Designing a nanobody against UPF0225 protein Jden_1581

The target is Jden_1581, a UPF0225 family protein from Actinomycetes, possibly represented here by a single domain. Its binding site combines a strand near the C-terminus with a patch of aromatic and aliphatic side chains, bordered by loops containing aspartates.

Target sequence: MTTPANRHLACPCGSSAPYIACCAPFHGHRATPLTPEQLMRSRYSAYTVGDIDYVRDTWHPDTRPDDLTLDDSLVWTRLRILDAPPVTGDTGYVTFRAHWRDGNARGSMTEQSRFVKVDGQWLYELGEVTQRVTT

Starting nanobody: QVQLQESGGGLVQAGGSLRLSCAASGTIISTNAMGWYRQAPGKQREWVAGIDNFGETKYADFVKGRFTISRDNAKNTVFLQMNSLKPEDTAVYYCNRFPSLHEGVRGPWGKGTQVTVSS

Structure prediction before any mutation:
């Protein structure tokens, strides 16, 4: 069960700050991510706490899946930002590794994600998954 | 839209062998980590074997040495060769890809293929 009710715990995104002071303002629409990396961290946290509306609302409408759902049996356990180079104009990239657990299975995936700024707002557009492994 | 179809199950005597197949559409198996899972009546679905996108394989402790996972990228198909089958291997077997954050996490499960091992 992933719930934002325990807002004083460490933010799932791995920033070392409490959730209430890190990603919660983005999820509550009190702040807007200013960089692709901030957006990536906030989207990862939304996946872990089950905030599907935030995930959908920060996805570019041209690439967003019609039937976005979250798998309740899957637990995202760690995010590592591997690369987040300076943006060029309205396009930015973040390479990340996310770790997961599903019962007796564990693993990770690595993706290079492209983000675009539309009307002043960063959105996730698409990504290339470069690695999926079990551990 | 990812679709997975398992086949190759059946009734076999203990000690026998079966080869399961998982044909995929809407995804490319060579760029995914794929796994086999099983679910016996009244039990939770459990992971059996996996193959990552580099071809490296891993197995749950209970099946290591008896089962072999492989894939044929040209046919977009993953296989599970099951040897030395035991009655406790009786279950419905499923394939699925391993999770990816932005690719719909894992997608829906298929109908599976029944494996029944008689003593």
């Amino acid at each position: 069960m992933t719930t934002p009710a325990n807002r004083h715990l460490a933010c799932p995104c791995g920033s070392s700050a409490p959730y209430i002071a890190c990603c919660a303002p983005f999820h509550g629409h009190r702040a807007t991510p200013l960089t692709p990396e901030q957006l990536m961290r906030s989207r990862y946290s939304a996946y872990t706490v089950g905030d599907i509306d935030y995930v959908r609302d920060t996805w570019h409408p041209d690439t967003r899946p019609d039937d976005l759902t979250l798998d309740d049996s899957l637990v995202w356990t760690r995010l590592r930002i591997l690369d987040a180079p300076p943006v060029t104009g309205d396009t930015g990239y973040v390479t990340f590794r996310a770790h997961w657990r599903d019962g007796n299975a564990r693993g990770s995936m690595t993706e290079q994600s492209r983000f675009v700024k539309v009307d002043g707002q960063w959105l996730y557009e698409l990504g290339e998954v470069t690695q999926r492994v079990t551990t | 839209q990812v679709q997975l179809q398992e086949s190759g199950g059946g009734l076999v005597q203990a000690g026998g062998s079966l080869r399961l197949s998982c044909a995929a559409s809407g995804t490319i198996i060579s760029t995914n980590a794929m796994g086999w899972y099983r679910q016996a009546p009244g039990k939770q679905r459990e992971w059996v074997a996996g193959i990552d996108n580099f071809g490296e394989t891993k197995y749950a402790d209970f099946v290591k040495g008896r089962f072999t996972i492989s894939r044929d990228n040209a046919k977009n198909t993953v296989f599970l060769q099951m040897n030395s089958l035991k009655p406790e291997d009786t279950a419905v077997y499923y394939c699925n890809r391993f999770p990816s954050l932005h690719e719909g996490v894992r997608g829906p499960w298929g109908k599976g293929t029944q494996v029944t091992v008689s003593s």

Residues are numbered sequentially along each chain, without an antibody numbering scheme. All structures and outcomes here are computed rather than measured, and real binding may differ.

Initially, the nanobody's CDR3 lays P99, L101 and H102 against the target's aromatic patch, which includes Y47, W76 and F96, while CDR1 and CDR2 meet target Q131 and R132. Each round makes substitutions in the parent, the best design so far, and is judged against it.

Round 1 makes H102A and V105G in CDR3, and predicted binding is stronger. The histidine packed against target M40, Y47 and F96 and hydrogen-bonded to E111 and Y124; alanine keeps only a backbone hydrogen bond to E111. The valine rested on target D71, L74 and W76, whereas glycine hardly reaches the surface. Smaller side chains may let the loop settle with less strain, though neither can be credited alone. This variant becomes the parent.

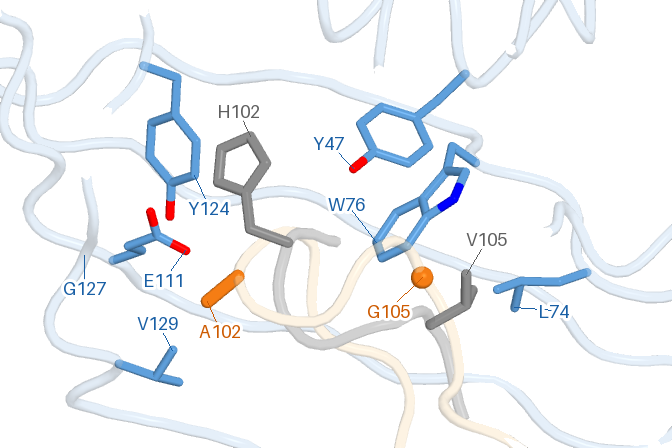
H102A and V105G near target Y47, L74, W76, E111 and Y124, with old side chains gray, new ones orange and target residues blue. Dashes in these pictures mark polar contacts in a single prediction; some don't hold up in repeat predictions, and the text doesn't count them.

Round 2 tries S100G and G104L in CDR3. The predicted effect is strongly negative, with no reliable placement of the nanobody. The serine had hydrogen-bonded to target R132, and the glycine lay lightly against target Y47, W59 and L68 to L70. Losing that hydroxyl or crowding the turn could be responsible. The parent stays.

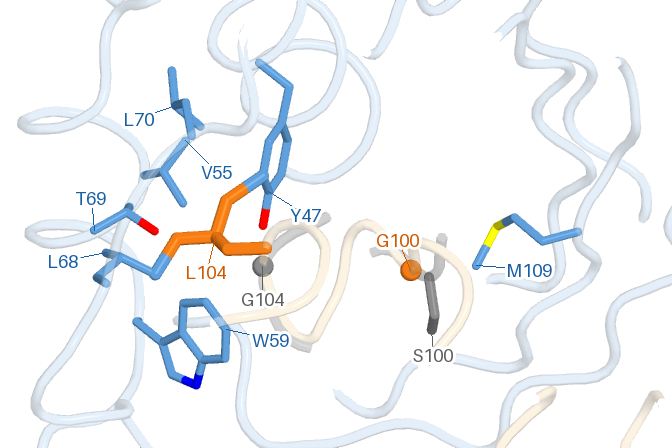
S100G and G104L with target Y47, W59, L68, L70 and M109.

In round 3, D52Y in CDR2 and P108Y in CDR3 are predicted to destabilize the complex severely, and are dropped. The aspartate sat against target V133, and the proline only brushed target D67. No trustworthy model emerges, so a clash from either new ring remains conjecture.

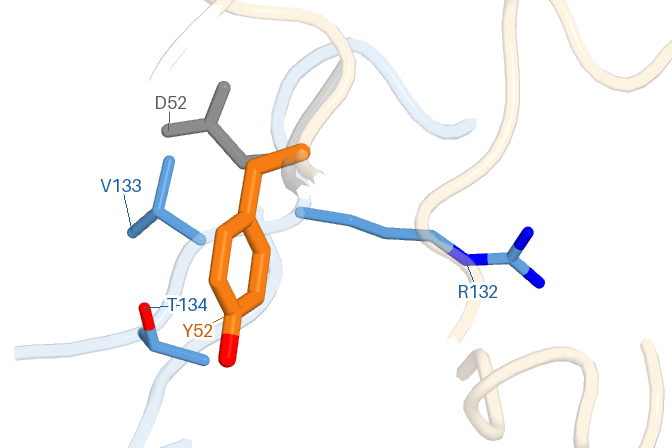
D52Y beside target R132, V133 and T134, with the variant laid onto the parent's pose.

Round 4 combines G104W and R106I in CDR3, and predicted binding is far weaker, again without a credible binding mode. Isoleucine cannot replace the arginine's salt bridges to target D71 and D102, and tryptophan may not fit where glycine skimmed the target's loops. Neither is kept.

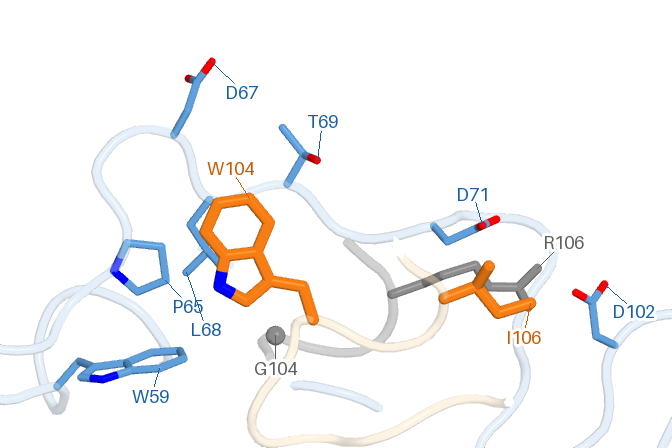
G104W and R106I among target W59, P65, L68, D71 and D102.

Round 5 makes K58Q alone, in CDR2, and the predicted effect is negative. The lysine packed on target T134, while glutamine only grazes V133. Nanobody N32 and A33 also lose their contacts with target R132, suggesting that a longer side chain helps position the binder along this strand. The lysine stays.

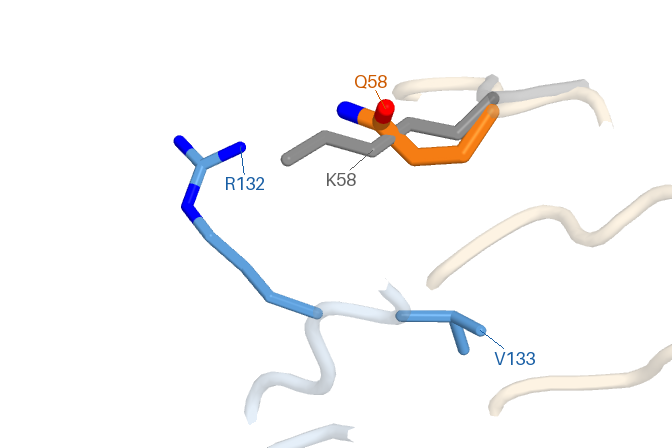
K58Q near target R132 and V133, with the parent laid onto the new pose.

With D52Q in CDR2 and P99M in CDR3, round 6 gives much weaker predicted binding and no dependable docking, so the parent stands. The proline had nestled against target L74, W76 and W100. Methionine is also hydrophobic but lacks the ring that restrains the backbone, and glutamine removes a negative charge near target R132. Either could matter.

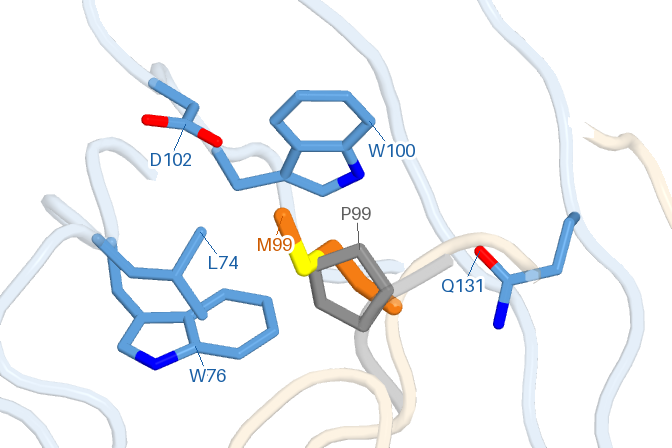
P99M against target L74, W76 and W100.

Round 7 pairs A33G in CDR1 with N53T in CDR2, and is predicted to stabilize the complex. Where alanine packed on target R132, glycine makes a backbone hydrogen bond to Q131. The asparagine was only loosely near the strand; threonine packs on target T130 and Q131 and hydrogen-bonds to the Q131 backbone, including a main-chain pairing. Together they appear to bring the strand closer, outweighing a lost hydrogen bond from nanobody N32 to target R132. Both are carried forward.

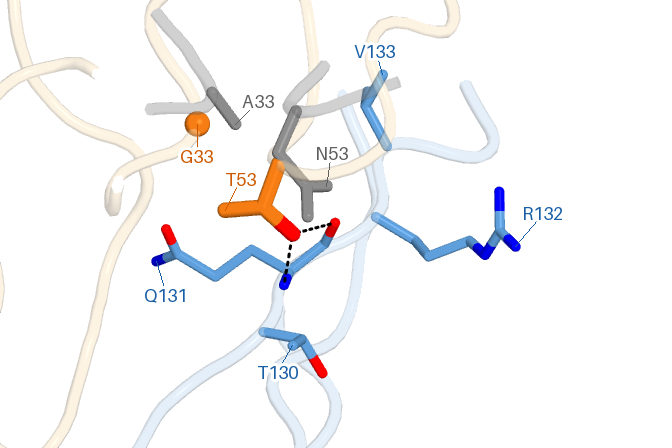
A33G and N53T along target T130, Q131, R132 and V133.

Round 8 shortens a CDR3 side chain with E103D, and the predicted effect is positive. The starting glutamate formed a salt bridge with target R132, but in the current parent it merely skims target W59 and P65, as does the aspartate. The contacts do not explain the gain. The aspartate joins the parent.

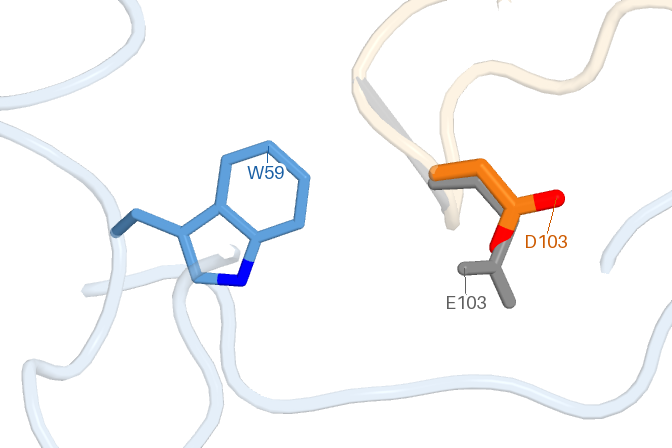
E103D beside target W59.

In round 9, N32T in CDR1 and P99V in CDR3 leave predicted binding far weaker, and both are discarded. Position 32 stays at the fringe of target Q131, and valine reproduces the proline's packing on target L74, W76 and W100 and its backbone hydrogen bond to Q131. With contacts unchanged, lost loop rigidity is only a possibility.

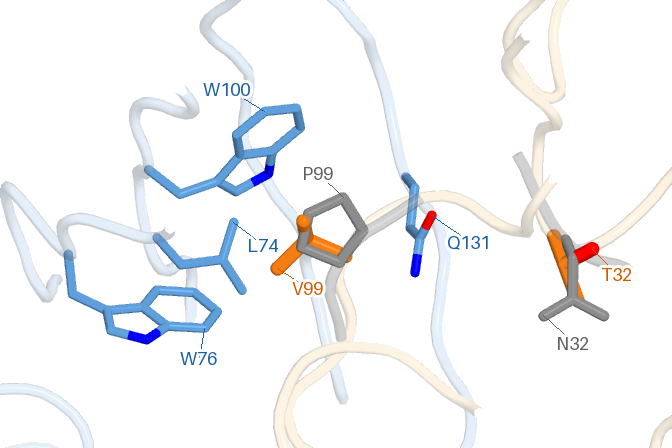
N32T and P99V with target L74, W76, W100 and Q131.

Round 10 makes T31S in CDR1, and the predicted effect is about neutral. Both side chains sit just within reach of target V129, so the missing methyl probably contributed little. The parent is retained.

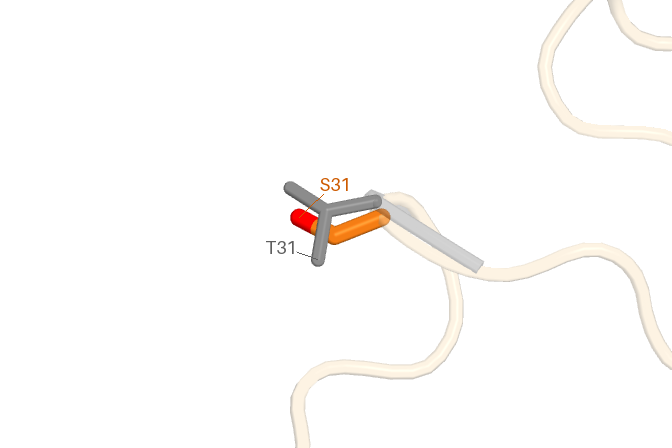
T31S, with no target residue close enough to be drawn.

Round 11 introduces T53R in CDR2 and P99L in CDR3, which are predicted to destabilize the complex greatly. The nanobody docks differently: arginine ends up near target D62 and T63, and leucine on P65. Both positions lose their hydrogen bonds to target Q131, and position 99 leaves the tryptophans. An arginine may be unwelcome so near target R132, but the leucine could equally be at fault. The pair is dropped.

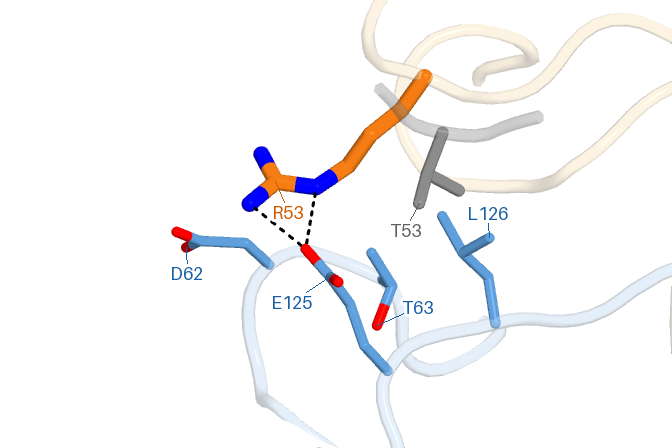
T53R near target D62 and T63, with the parent laid onto the new pose.

For round 12, F54Q in CDR2 and S100I in CDR3, the predicted effect is negative, and the parent remains. The phenylalanine covered target T130 and R132, whereas glutamine scarcely meets Q131. Isoleucine packs on target V129 instead of the serine's current partner, M109. The parent's salt bridge from D52 to target R132 and backbone hydrogen bond from L101 to target Y47 both disappear, which likely outweighs some new CDR3 contacts.

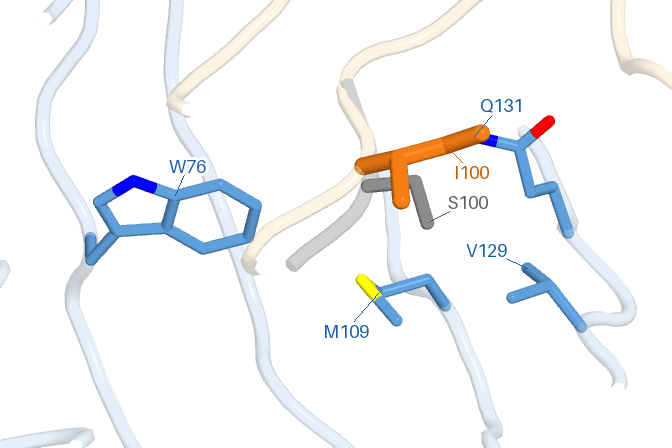
S100I among target W76, M109, V129 and Q131.

Round 13 places P99L and D103L in CDR3, and predicted binding is much weaker. Leucine 99 keeps the proline's contacts, and leucine 103 is as distant from target W59 and P65 as the aspartate was. Nothing in the contacts accounts for the drop, although the proline has again been replaced. Neither substitution is adopted.

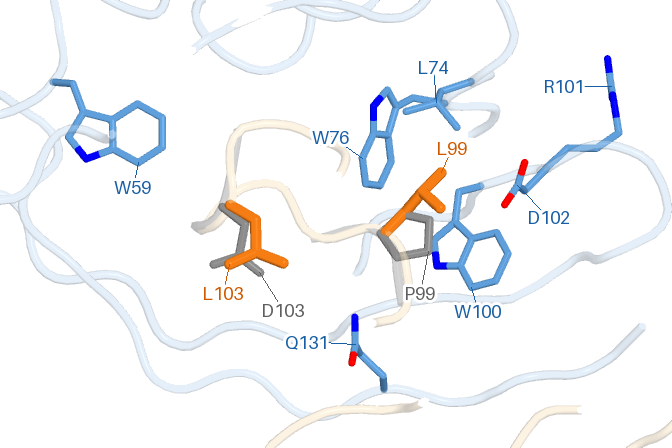
P99L and D103L with target W59, L74, W76, W100 and Q131.

Round 14 tests S100P in CDR3, and the predicted effect is strongly negative. Proline loses the serine's packing on target M109, and farther away the G33 hydrogen bond to target Q131 and the D52 salt bridge to target R132 break. A second consecutive proline probably distorts the loop enough to shift the binder. The serine stays.

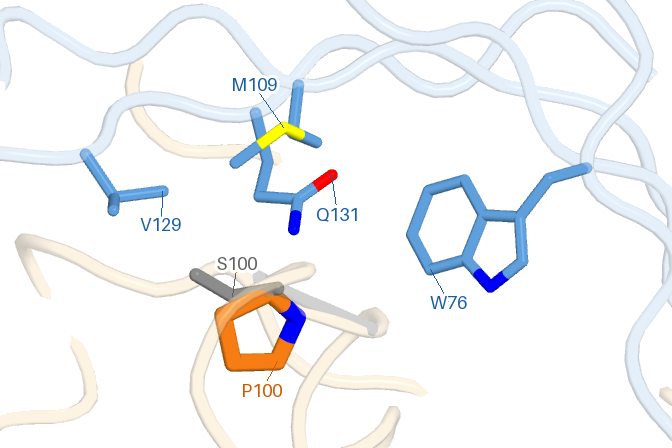
S100P near target W76, M109, V129 and Q131.

Round 15 brings K58W in CDR2 and D103W in CDR3, and predicted binding is essentially unchanged. Tryptophan 58 extends the lysine's current contact with target V133 to N104, A105 and T135, and tryptophan 103 packs on target Q131. However, framework W47 gives up target V133, T135 and its hydrogen bond to N104, meeting target W100 and D102 instead. Gains and losses seem to cancel, and the parent is kept.

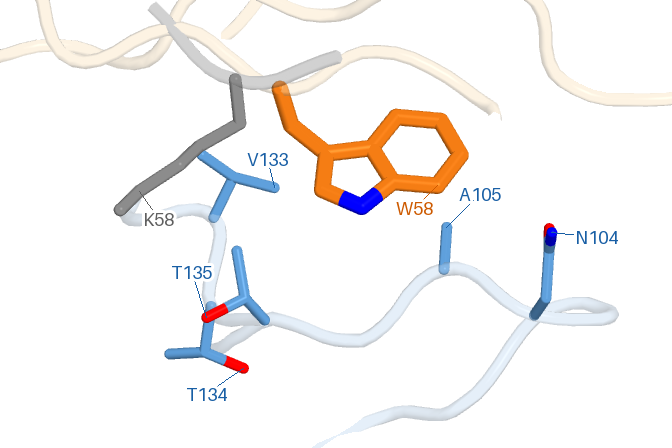
K58W against target N104, A105, V133 and T135.

In round 16, G50S in CDR2 and G104R in CDR3 are predicted to destabilize the complex sharply, and are set aside. Serine adds contact with target V133 where glycine had none of note, and arginine packs on target P65 and L68. Yet nanobody W47 loses target V133, and D52 and F98 lose their salt bridge and packing, respectively, with target R132. The added bulk may push the binder off the strand.

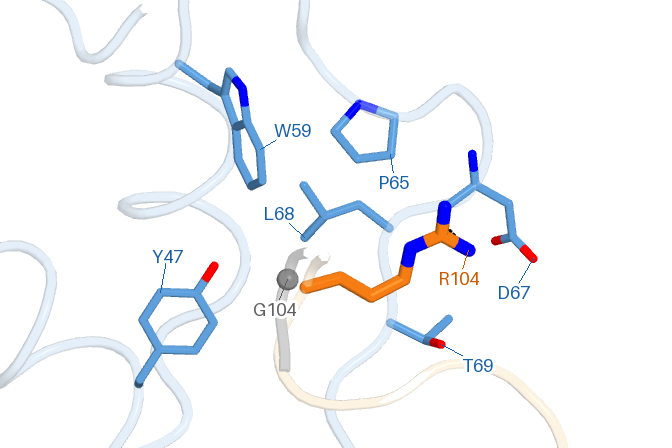
G104R among target Y47, W59, P65 and L68.

The best design is the round 8 variant, carrying A33G, N53T, H102A, E103D and V105G. Its modelled interface is confident, and its predicted binding is far stronger than the starting nanobody's.

Final nanobody: QVQLQESGGGLVQAGGSLRLSCAASGTIISTNGMGWYRQAPGKQREWVAGIDTFGETKYADFVKGRFTISRDNAKNTVFLQMNSLKPEDTAVYYCNRFPSLADGGRGPWGKGTQVTVSS

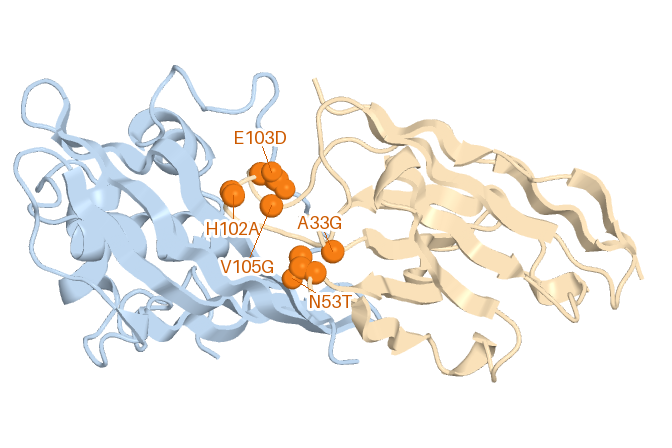
The final complex, with the target pale blue, the binder pale orange and side chains that differ from the start as orange spheres.

The predictions favor a binder that lies close along the target's C-terminal strand. Nanobody G33, T53, F98 and P99 make backbone hydrogen bonds with target Q131, while acidic D52 and aromatic F54 attend to target R132. Nanobody W47 and a long side chain at 58 cover target V133. In CDR3, hydrophobic P99 and L101 suit the patch formed by target Y47, L74, W76, F96 and W100, and basic R106 answers target D71 and D102.

Around these anchors, the models prefer small residues: serine at binder position 100, alanine at 102, aspartate over glutamate at 103, and glycine at 104 and 105. They argue against proline at 100 and glutamine at 58. Every variant replacing binder D52, P99 or G104 also fares much worse, though always alongside a second substitution. Extra bulk is best avoided where it might disturb the hold on target Q131 and R132.